The target is a biotin/lipoyl attachment domain-containing protein from Bacillota.

Target sequence: MAGDAVTAPMPGNILKVNVTAGQAVKEGDVLVVLEAMKMENEILAPKACTVKQVLVSKGSTVDTGATLVVLG

Starting nanobody: QVQLVESGGGLVQPGGSLRLSCAASGSFDSIHSMGWYRQAPGEQRESVASMNSRGRANYADSVKGRFTISRDNAKNTVALQMNSLKPEDTAVYYCHAMVWGRGRYDFYWGQGTQVTVSS

Structure prediction before any mutation:
Amino acid sequence: MAGDAVTAPMPGNILKVNVTAGQAVKEGDVLVVLEAMKMENEILAPKACTVKQVLVSKGSTVDTGATLVVLG
Amino acid sequence: QVQLVESGGGLVQPGGSLRLSCAASGSFDSIHSMGWYRQAPGEQRESVASMNSRGRANYADSVKGRFTISRDNAKNTVALQMNSLKPEDTAVYYCHAMVWGRGRYDFYWGQGTQVTVSS
């Protein structure tokens, strides 16, 4: 995939997806919320960019390294 | 590329306090989050506390009201103030960080520091 991959830092469940493909985001905007080890983890945009792809939905189970969002 | 250096563990009496500290160094563009896991003998590793770059802290239910996480973003450090310690808090505590660099997120953690709460 072209662009920067935002990956899961640990296994868990996707509680919320805050973005859609084509959406502009700023540094610090919440991309997804991942539940891992009984704690919510907000996964933030690392810089201003455009969301190219969203690869998960609410209820998805992911492993470490799974791509959640591709940023452009 | 990124090193996490932990300090502050030790032996303490029940009801006592300890402060853990962790510094991130190396090559990276920014640090998304920093925090602490712990693992007791025979137990699964569990999250204790974390803080993202926006300053939002999350705590495990078992430590709420007793532990406080803080970050110094200028120094790339995270600290965990642990008060009212209980024998159940005995574990190896690992610093962790989710770090942006080289066009990707990577997860790092340290070697751990032992916390023992015993009378």
């Amino acid at each position: 995939m072209a662009g920067d991959a935002v990956t899961a830092p640990m296994p868990g469940n996707i509680l919320k997806v805050n973005v859609t493909a084509g959406q502009a985001v700023k540094e610090g905007d919440v991309l997804v919320v991942l539940e891992a080890m009984k704690m919510e983890n907000e996964i933030l945009a690392p810089k201003a960019c455009t969301v190219k792809q969203v690869l998960v939905s609410k209820g998805s189970t992911v492993d470490t390294g799974a791509t959640l969002v591709v940023l452009g | 590329q990124v090193q996490l250096v932990e300090s502050g563990g030790g032996l303490v009496q029940p009801g006592g306090s300890l402060r853990l500290s962790c510094a991130a160094s190396g090559s990276f563009d920014s640090i998304h989050s920093m925090g602490w896991y712990r693992q007791a003998p025979g137990e699964q590793r569990e999250s204790v506390a974390s803080m993202n770059s926006r300053g939002r802290a999350n705590y495990a239910d078992s430590v709420k009201g007793r532990f406080t996480i803080s970050r110094d973003n200028a120094k790339n450090t995270v600290a965990l103030q642990m008060n009212s310690l209980k024998p159940e808090d005995t574990a190896v505590y690992y610093c962790h960080a989710m770090v942006w660099g080289r066009g990707r997120y990577d997860f790092y953690w340290g070697q751990g520091t032992q916390v023992t709460v015993s009378s």

All structures and changes in binding described here were predicted, not measured.

## Round 1: R56I + W100V + Y105H

Binder R56 formed a salt bridge with target E42, and W100 lay against target D4 and P46. Y105 touched target V6 and P46 and hydrogen-bonded to the target's L44 backbone. With these swaps, the complex was predicted to form less readily. No reliable pose emerged to explain why, and the starting design remained the baseline.

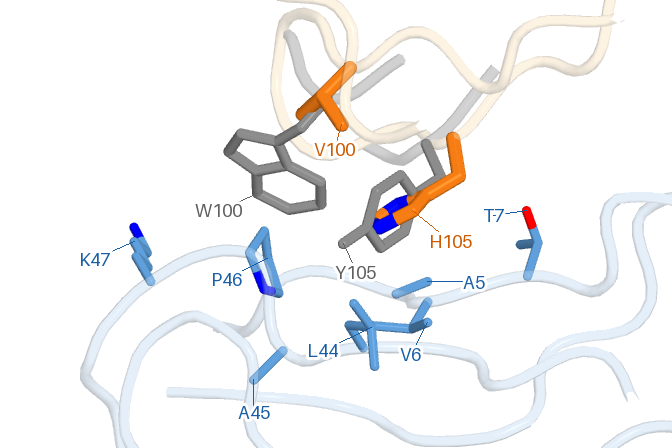
Y105H + W100V near target V6, L44 and P46, with old side chains gray, new ones orange and target residues blue. Each close-up shows one of several predicted models, with close polar atoms joined by dashes; the discussion ignores those that don't recur across predictions.

## Round 2: M98Y + F107M

In CDR3, M98 rested on target P9 and I43, and F107 on target P9 and M10. This variant outperformed the baseline in predicted binding and replaced it.

Y98 kept the packing and added a hydrogen bond to the target's T7 backbone, while M107 only grazed target P9. The backbones of binder G103 and Y105 gained hydrogen bonds to target A5 and T7, respectively, though binder N52 lost its bond to target E42. Tyrosine's hydroxyl may have helped anchor the loop, but neither swap was tested alone.

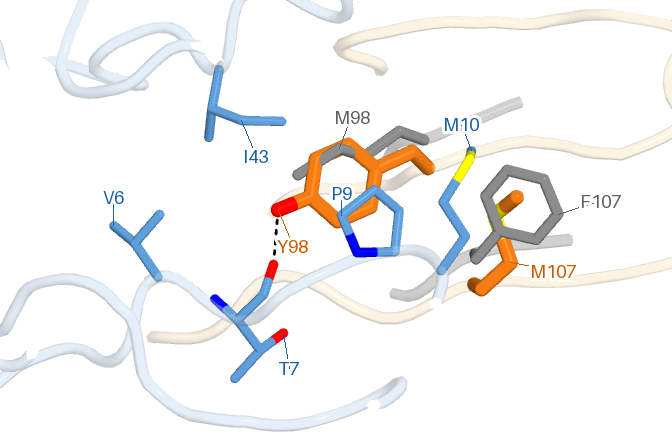
M98Y + F107M near target T7, P9, M10 and I43.

## Round 3: R54M + Y98G

R54 in CDR2 brushed target E27, G28 and L44, while Y98 engaged target T7, P9 and I43. The pair was computed to be unfavorable for binding. The pose was uncertain, but glycine offers neither a ring to pack nor a hydroxyl to bond.

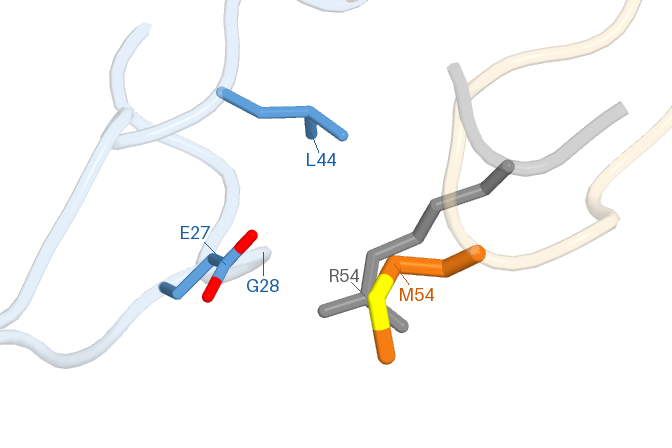
R54M near target E27, G28 and L44.

## Round 4: Y59A + Y98H + Y105L

Y59 in CDR2 skimmed target M39, Y98 sat on target P9 and I43, and Y105 spanned target A5, V6, T7, L44 and P46. With all three replaced, the complex was expected to form less readily. Without a dependable pose, no single swap could be blamed.

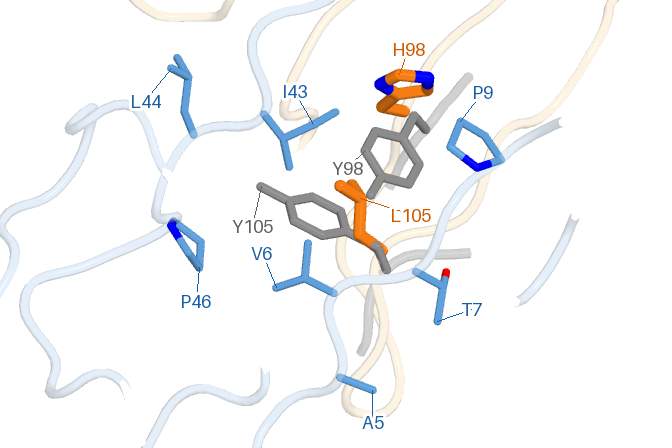
Y105L + Y98H near target V6, T7, P9 and P46.

## Round 5: R56E + W100Q + G103L

R56 paired with target E42, W100 covered target D4 and P46, and G103 bonded backbone to backbone with target A5. The variant fell far short of the baseline in predicted binding. Its contacts were unresolved, though glutamate might repel target E42, and leucine might restrict a loop shape that glycine allowed.

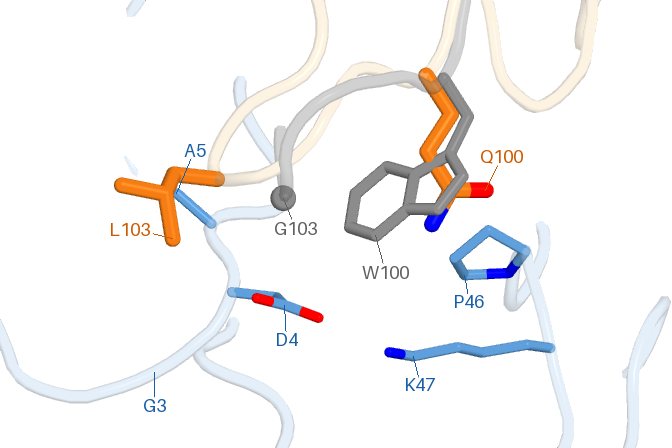
W100Q + G103L, laid onto the earlier design's pose, near target D4, A5 and P46.

## Round 6: N58A

N58 in CDR2 hydrogen-bonded to the backbone of target E40. The swap was predicted to be roughly neutral and was not kept. Alanine packed against target M39 instead, suggesting that the bond was worth little or that nonpolar contact made up for it.

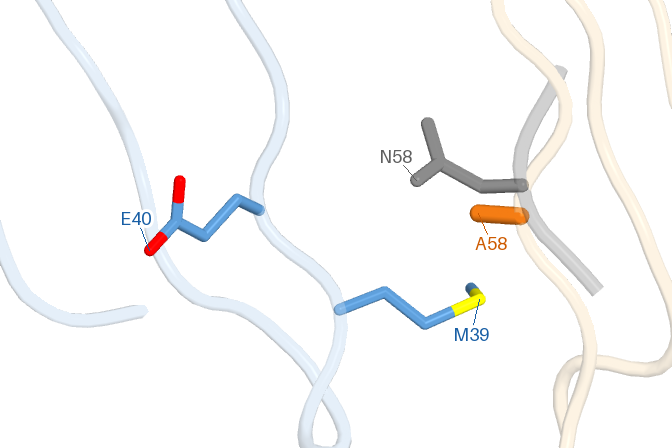
N58A near target M39 and E40.

## Round 7: R56T + G103R + Y105L

R56 supplied the salt bridge to target E42, while G103 and Y105 held CDR3 against the backbone of target A5. After these swaps, the modelled complex formed far less readily. No pose could be trusted, although losing the positive charge at 56 plausibly contributed.

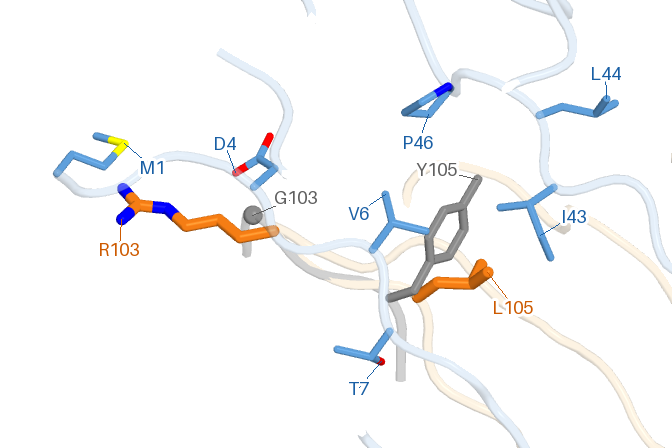
Y105L + G103R near target D4, V6, T7 and P46.

## Round 8: R54G + Y98G + Y105F

R54 lightly touched target E27, G28 and L44. The hydroxyls of Y98 and Y105 reached the target backbone at T7 and L44, respectively. This binder greatly underperformed the baseline in computed binding. It could not be placed reliably, but the new glycines may have cost packing and loosened the loops.

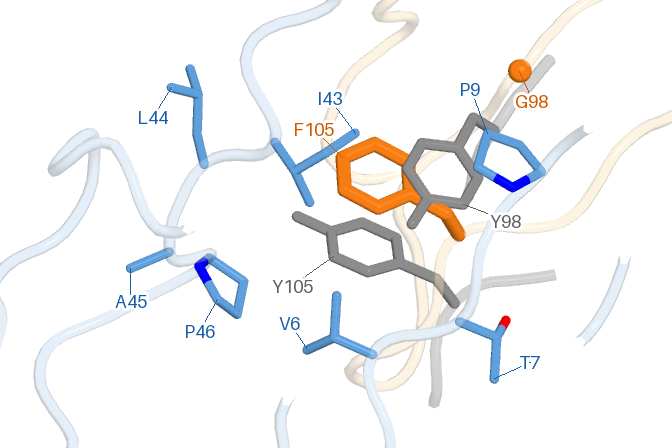
Y105F + Y98G near target T7, P9, I43 and L44.

## Round 9: S30R + Y98M + Y105W

S30 in CDR1 had no consistent target contact, whereas Y98 packed against target P9 and I43, and Y105 against target V6 and P46. The combination was predicted to be strongly unfavorable. No clear pose explained this, though returning to methionine at 98 removed the hydroxyl that had reached target T7.

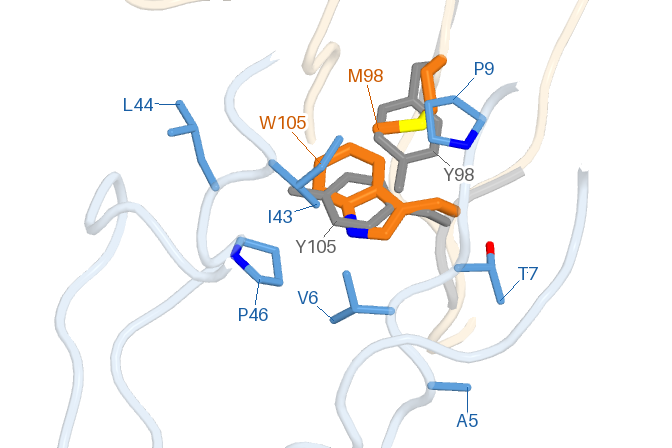
Y105W + Y98M near target V6, T7, P9 and P46.

## Round 10: Y98R + Y105F

These CDR3 tyrosines bonded to the target backbone at T7 and L44. With both swapped, the complex was predicted to form less readily. The new contacts were unknown, but flexible, charged arginine may have been a poor match for nonpolar target P9 and I43.

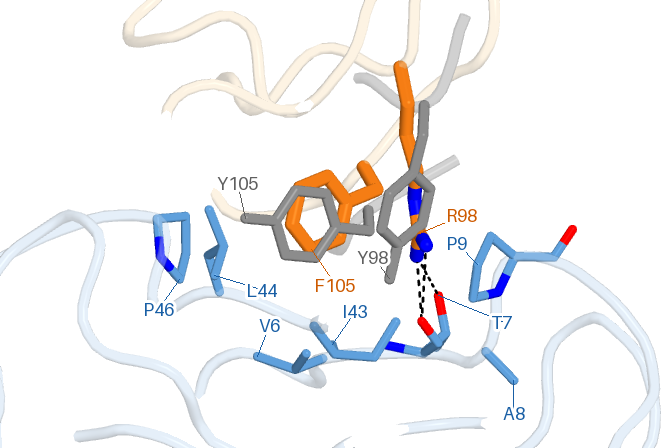
Y105F + Y98R near target T7, P9, I43 and L44.

## Round 11: R54H + W100R

R54 made glancing contact around target G28, and W100 lay on target D4 and P46. The variant trailed far behind the baseline in modelled binding. It gave no convincing pose, though losing tryptophan's broad ring against the proline was a plausible cost.

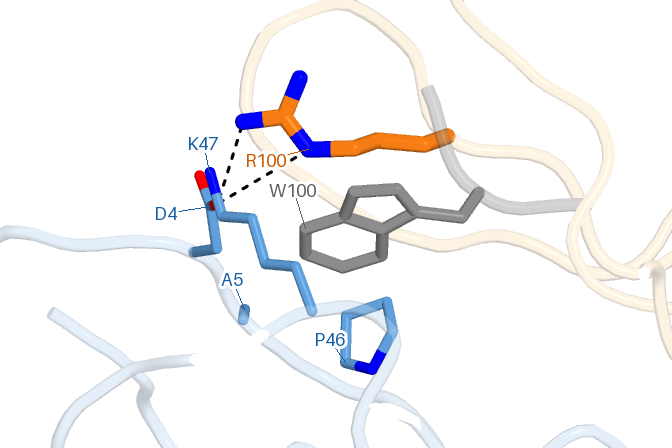
W100R near target D4, P46 and K47.

## Round 12: H32Q + R56K + Y59T

H32 in CDR1 hydrogen-bonded to the backbones of target E42 and L44 and packed against the latter. R56 paired with target E42, and Y59 grazed target M39. Together the swaps were predicted to be favorable, and all three entered the baseline.

Q32 retained the packing but not the hydrogen bonds, K56 preserved the salt bridge, and T59 stayed marginal. These contacts did not explain the gain.

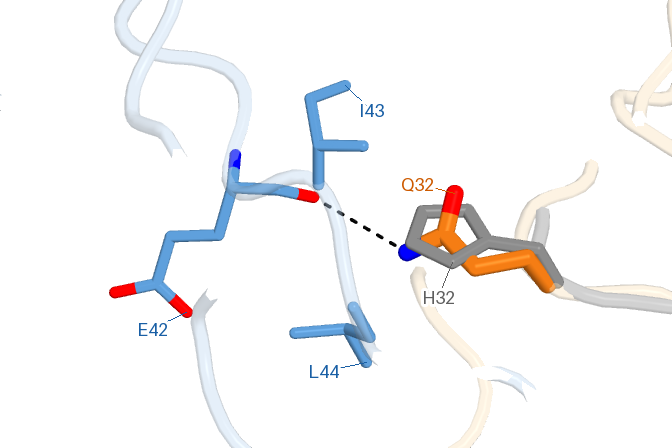
H32Q near target E42, I43 and L44.

## Round 13: N52G

N52 in CDR2 leaned on target L44. With glycine there, the complex was expected to form far less readily. Position 52 lost steady contact, and binder G103 and Y105 lost their backbone bonds to target A5, although framework S47 gained contact with target M39. The asparagine therefore seemed to help seat the whole binder.

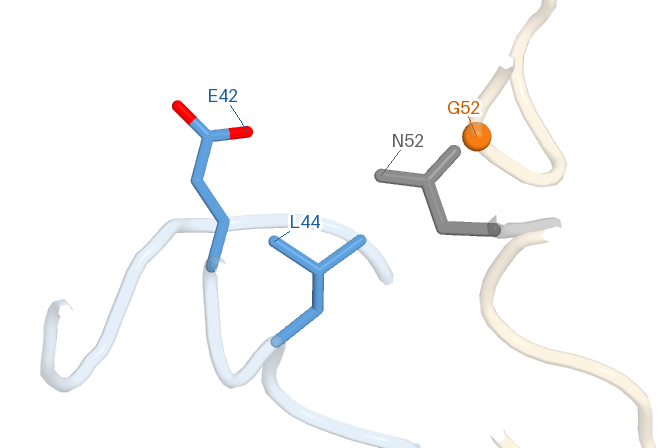
N52G near target E42 and L44.

## Round 14: Q32I + R54T

In this baseline, Q32 and R54 both touched target L44, and R54 also formed a salt bridge with target E42. The variant underperformed the baseline by a wide margin in predicted binding. Its placement was uncertain. Threonine could not keep the salt bridge, but branched isoleucine may also have fitted poorly.

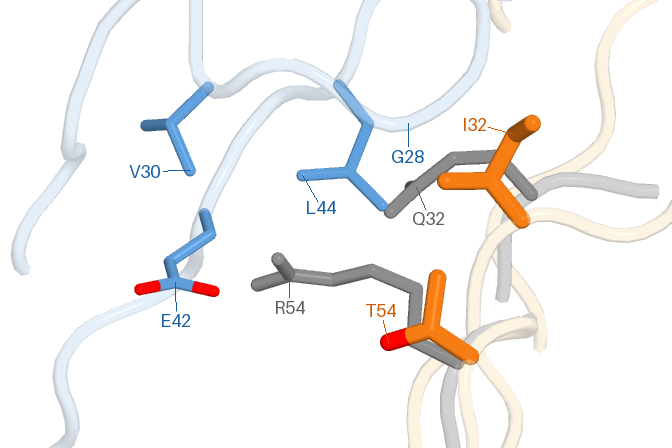
Q32I + R54T near target G28, E42 and L44.

## Round 15: R54H + T59Y + W100Y

R54 engaged target E42 and L44, T59 scarcely reached target M39, and W100 covered target D4 and P46. The set was computed to be strongly unfavorable.

H54 touched only target G28, Y59 remained peripheral, and Y100 hydrogen-bonded to target D4 while still meeting P46. Binder Y37, S47 and N52 gained contacts with target M10, M39 and E42, respectively. These gains apparently could not offset losing R54's salt bridge and CDR3's backbone bonds to target A5.

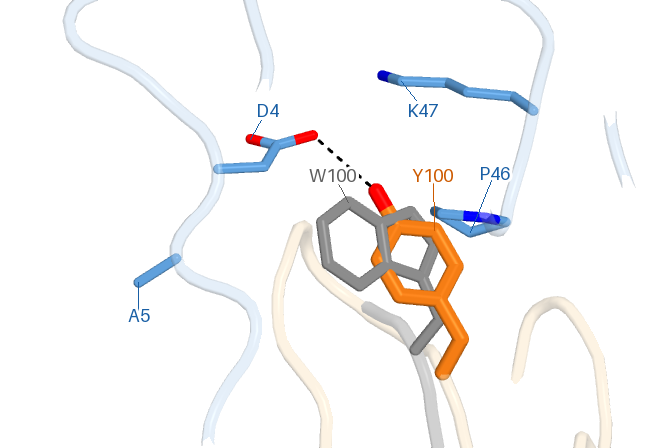
W100Y near target D4, A5 and P46.

## Round 16: Y105T

Y105 laid its ring on target V6 and P46 and offered its hydroxyl to the target's L44 backbone, while its own backbone bonded to target A5 and T7. With threonine there, the complex was predicted to form far more readily, and the swap was kept.

T105 gave up tyrosine's side-chain contacts, retained the backbone bonds and added a side-chain hydrogen bond to the target's T7 backbone. Binder Q32 shifted from target L44 to P46, W100 reached target K47, and R104 met target A5. Threonine favors extended backbones and carries its hydroxyl close to the main chain, which probably let CDR3 fit more snugly along the target strand.

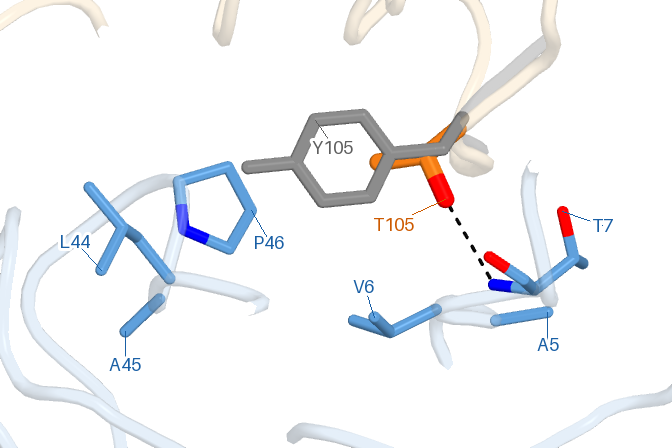
Y105T near target A5, V6, T7 and P46.

## The resulting design

The best design carried H32Q + R56K + Y59T + M98Y + Y105T + F107M and was predicted to bind far better than the starting nanobody, with a confidently modelled interface.

Final sequence: QVQLVESGGGLVQPGGSLRLSCAASGSFDSIQSMGWYRQAPGEQRESVASMNSRGKANTADSVKGRFTISRDNAKNTVALQMNSLKPEDTAVYYCHAYVWGRGRTDMYWGQGTQVTVSS

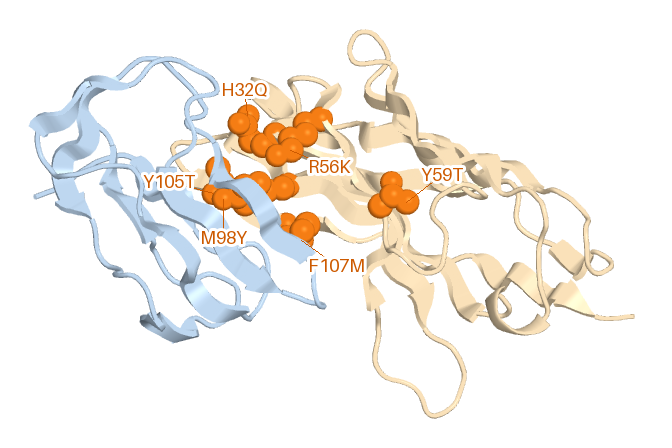
The whole final complex, with the target pale blue, the binder pale orange and side chains that differ from the start as orange spheres.

The predictions favor a CDR3 that runs along the target's A5 to T7 strand, bonded through the backbones of binder G103 and T105. Position 105 suits small, hydroxyl-bearing threonine, the clearest single gain. Beside it, they favor tyrosine at 98 against target T7, P9 and I43, and tryptophan at 100 over target D4, P46 and K47.

In CDR2, they favor asparagine at 52 and arginine at 54 against target L44, plus a positive side chain at 56 facing target E42. Position 58 tolerates alanine. Framework Y37, R45 and S47 cover target M37, but were never varied.

The predictions argue against glycine at 52 and against changes that disrupt backbone pairing with target A5. Replacing R54, Y98, W100 or G103, or removing the positive charge at 56, also looks risky, though each was tested only alongside other swaps.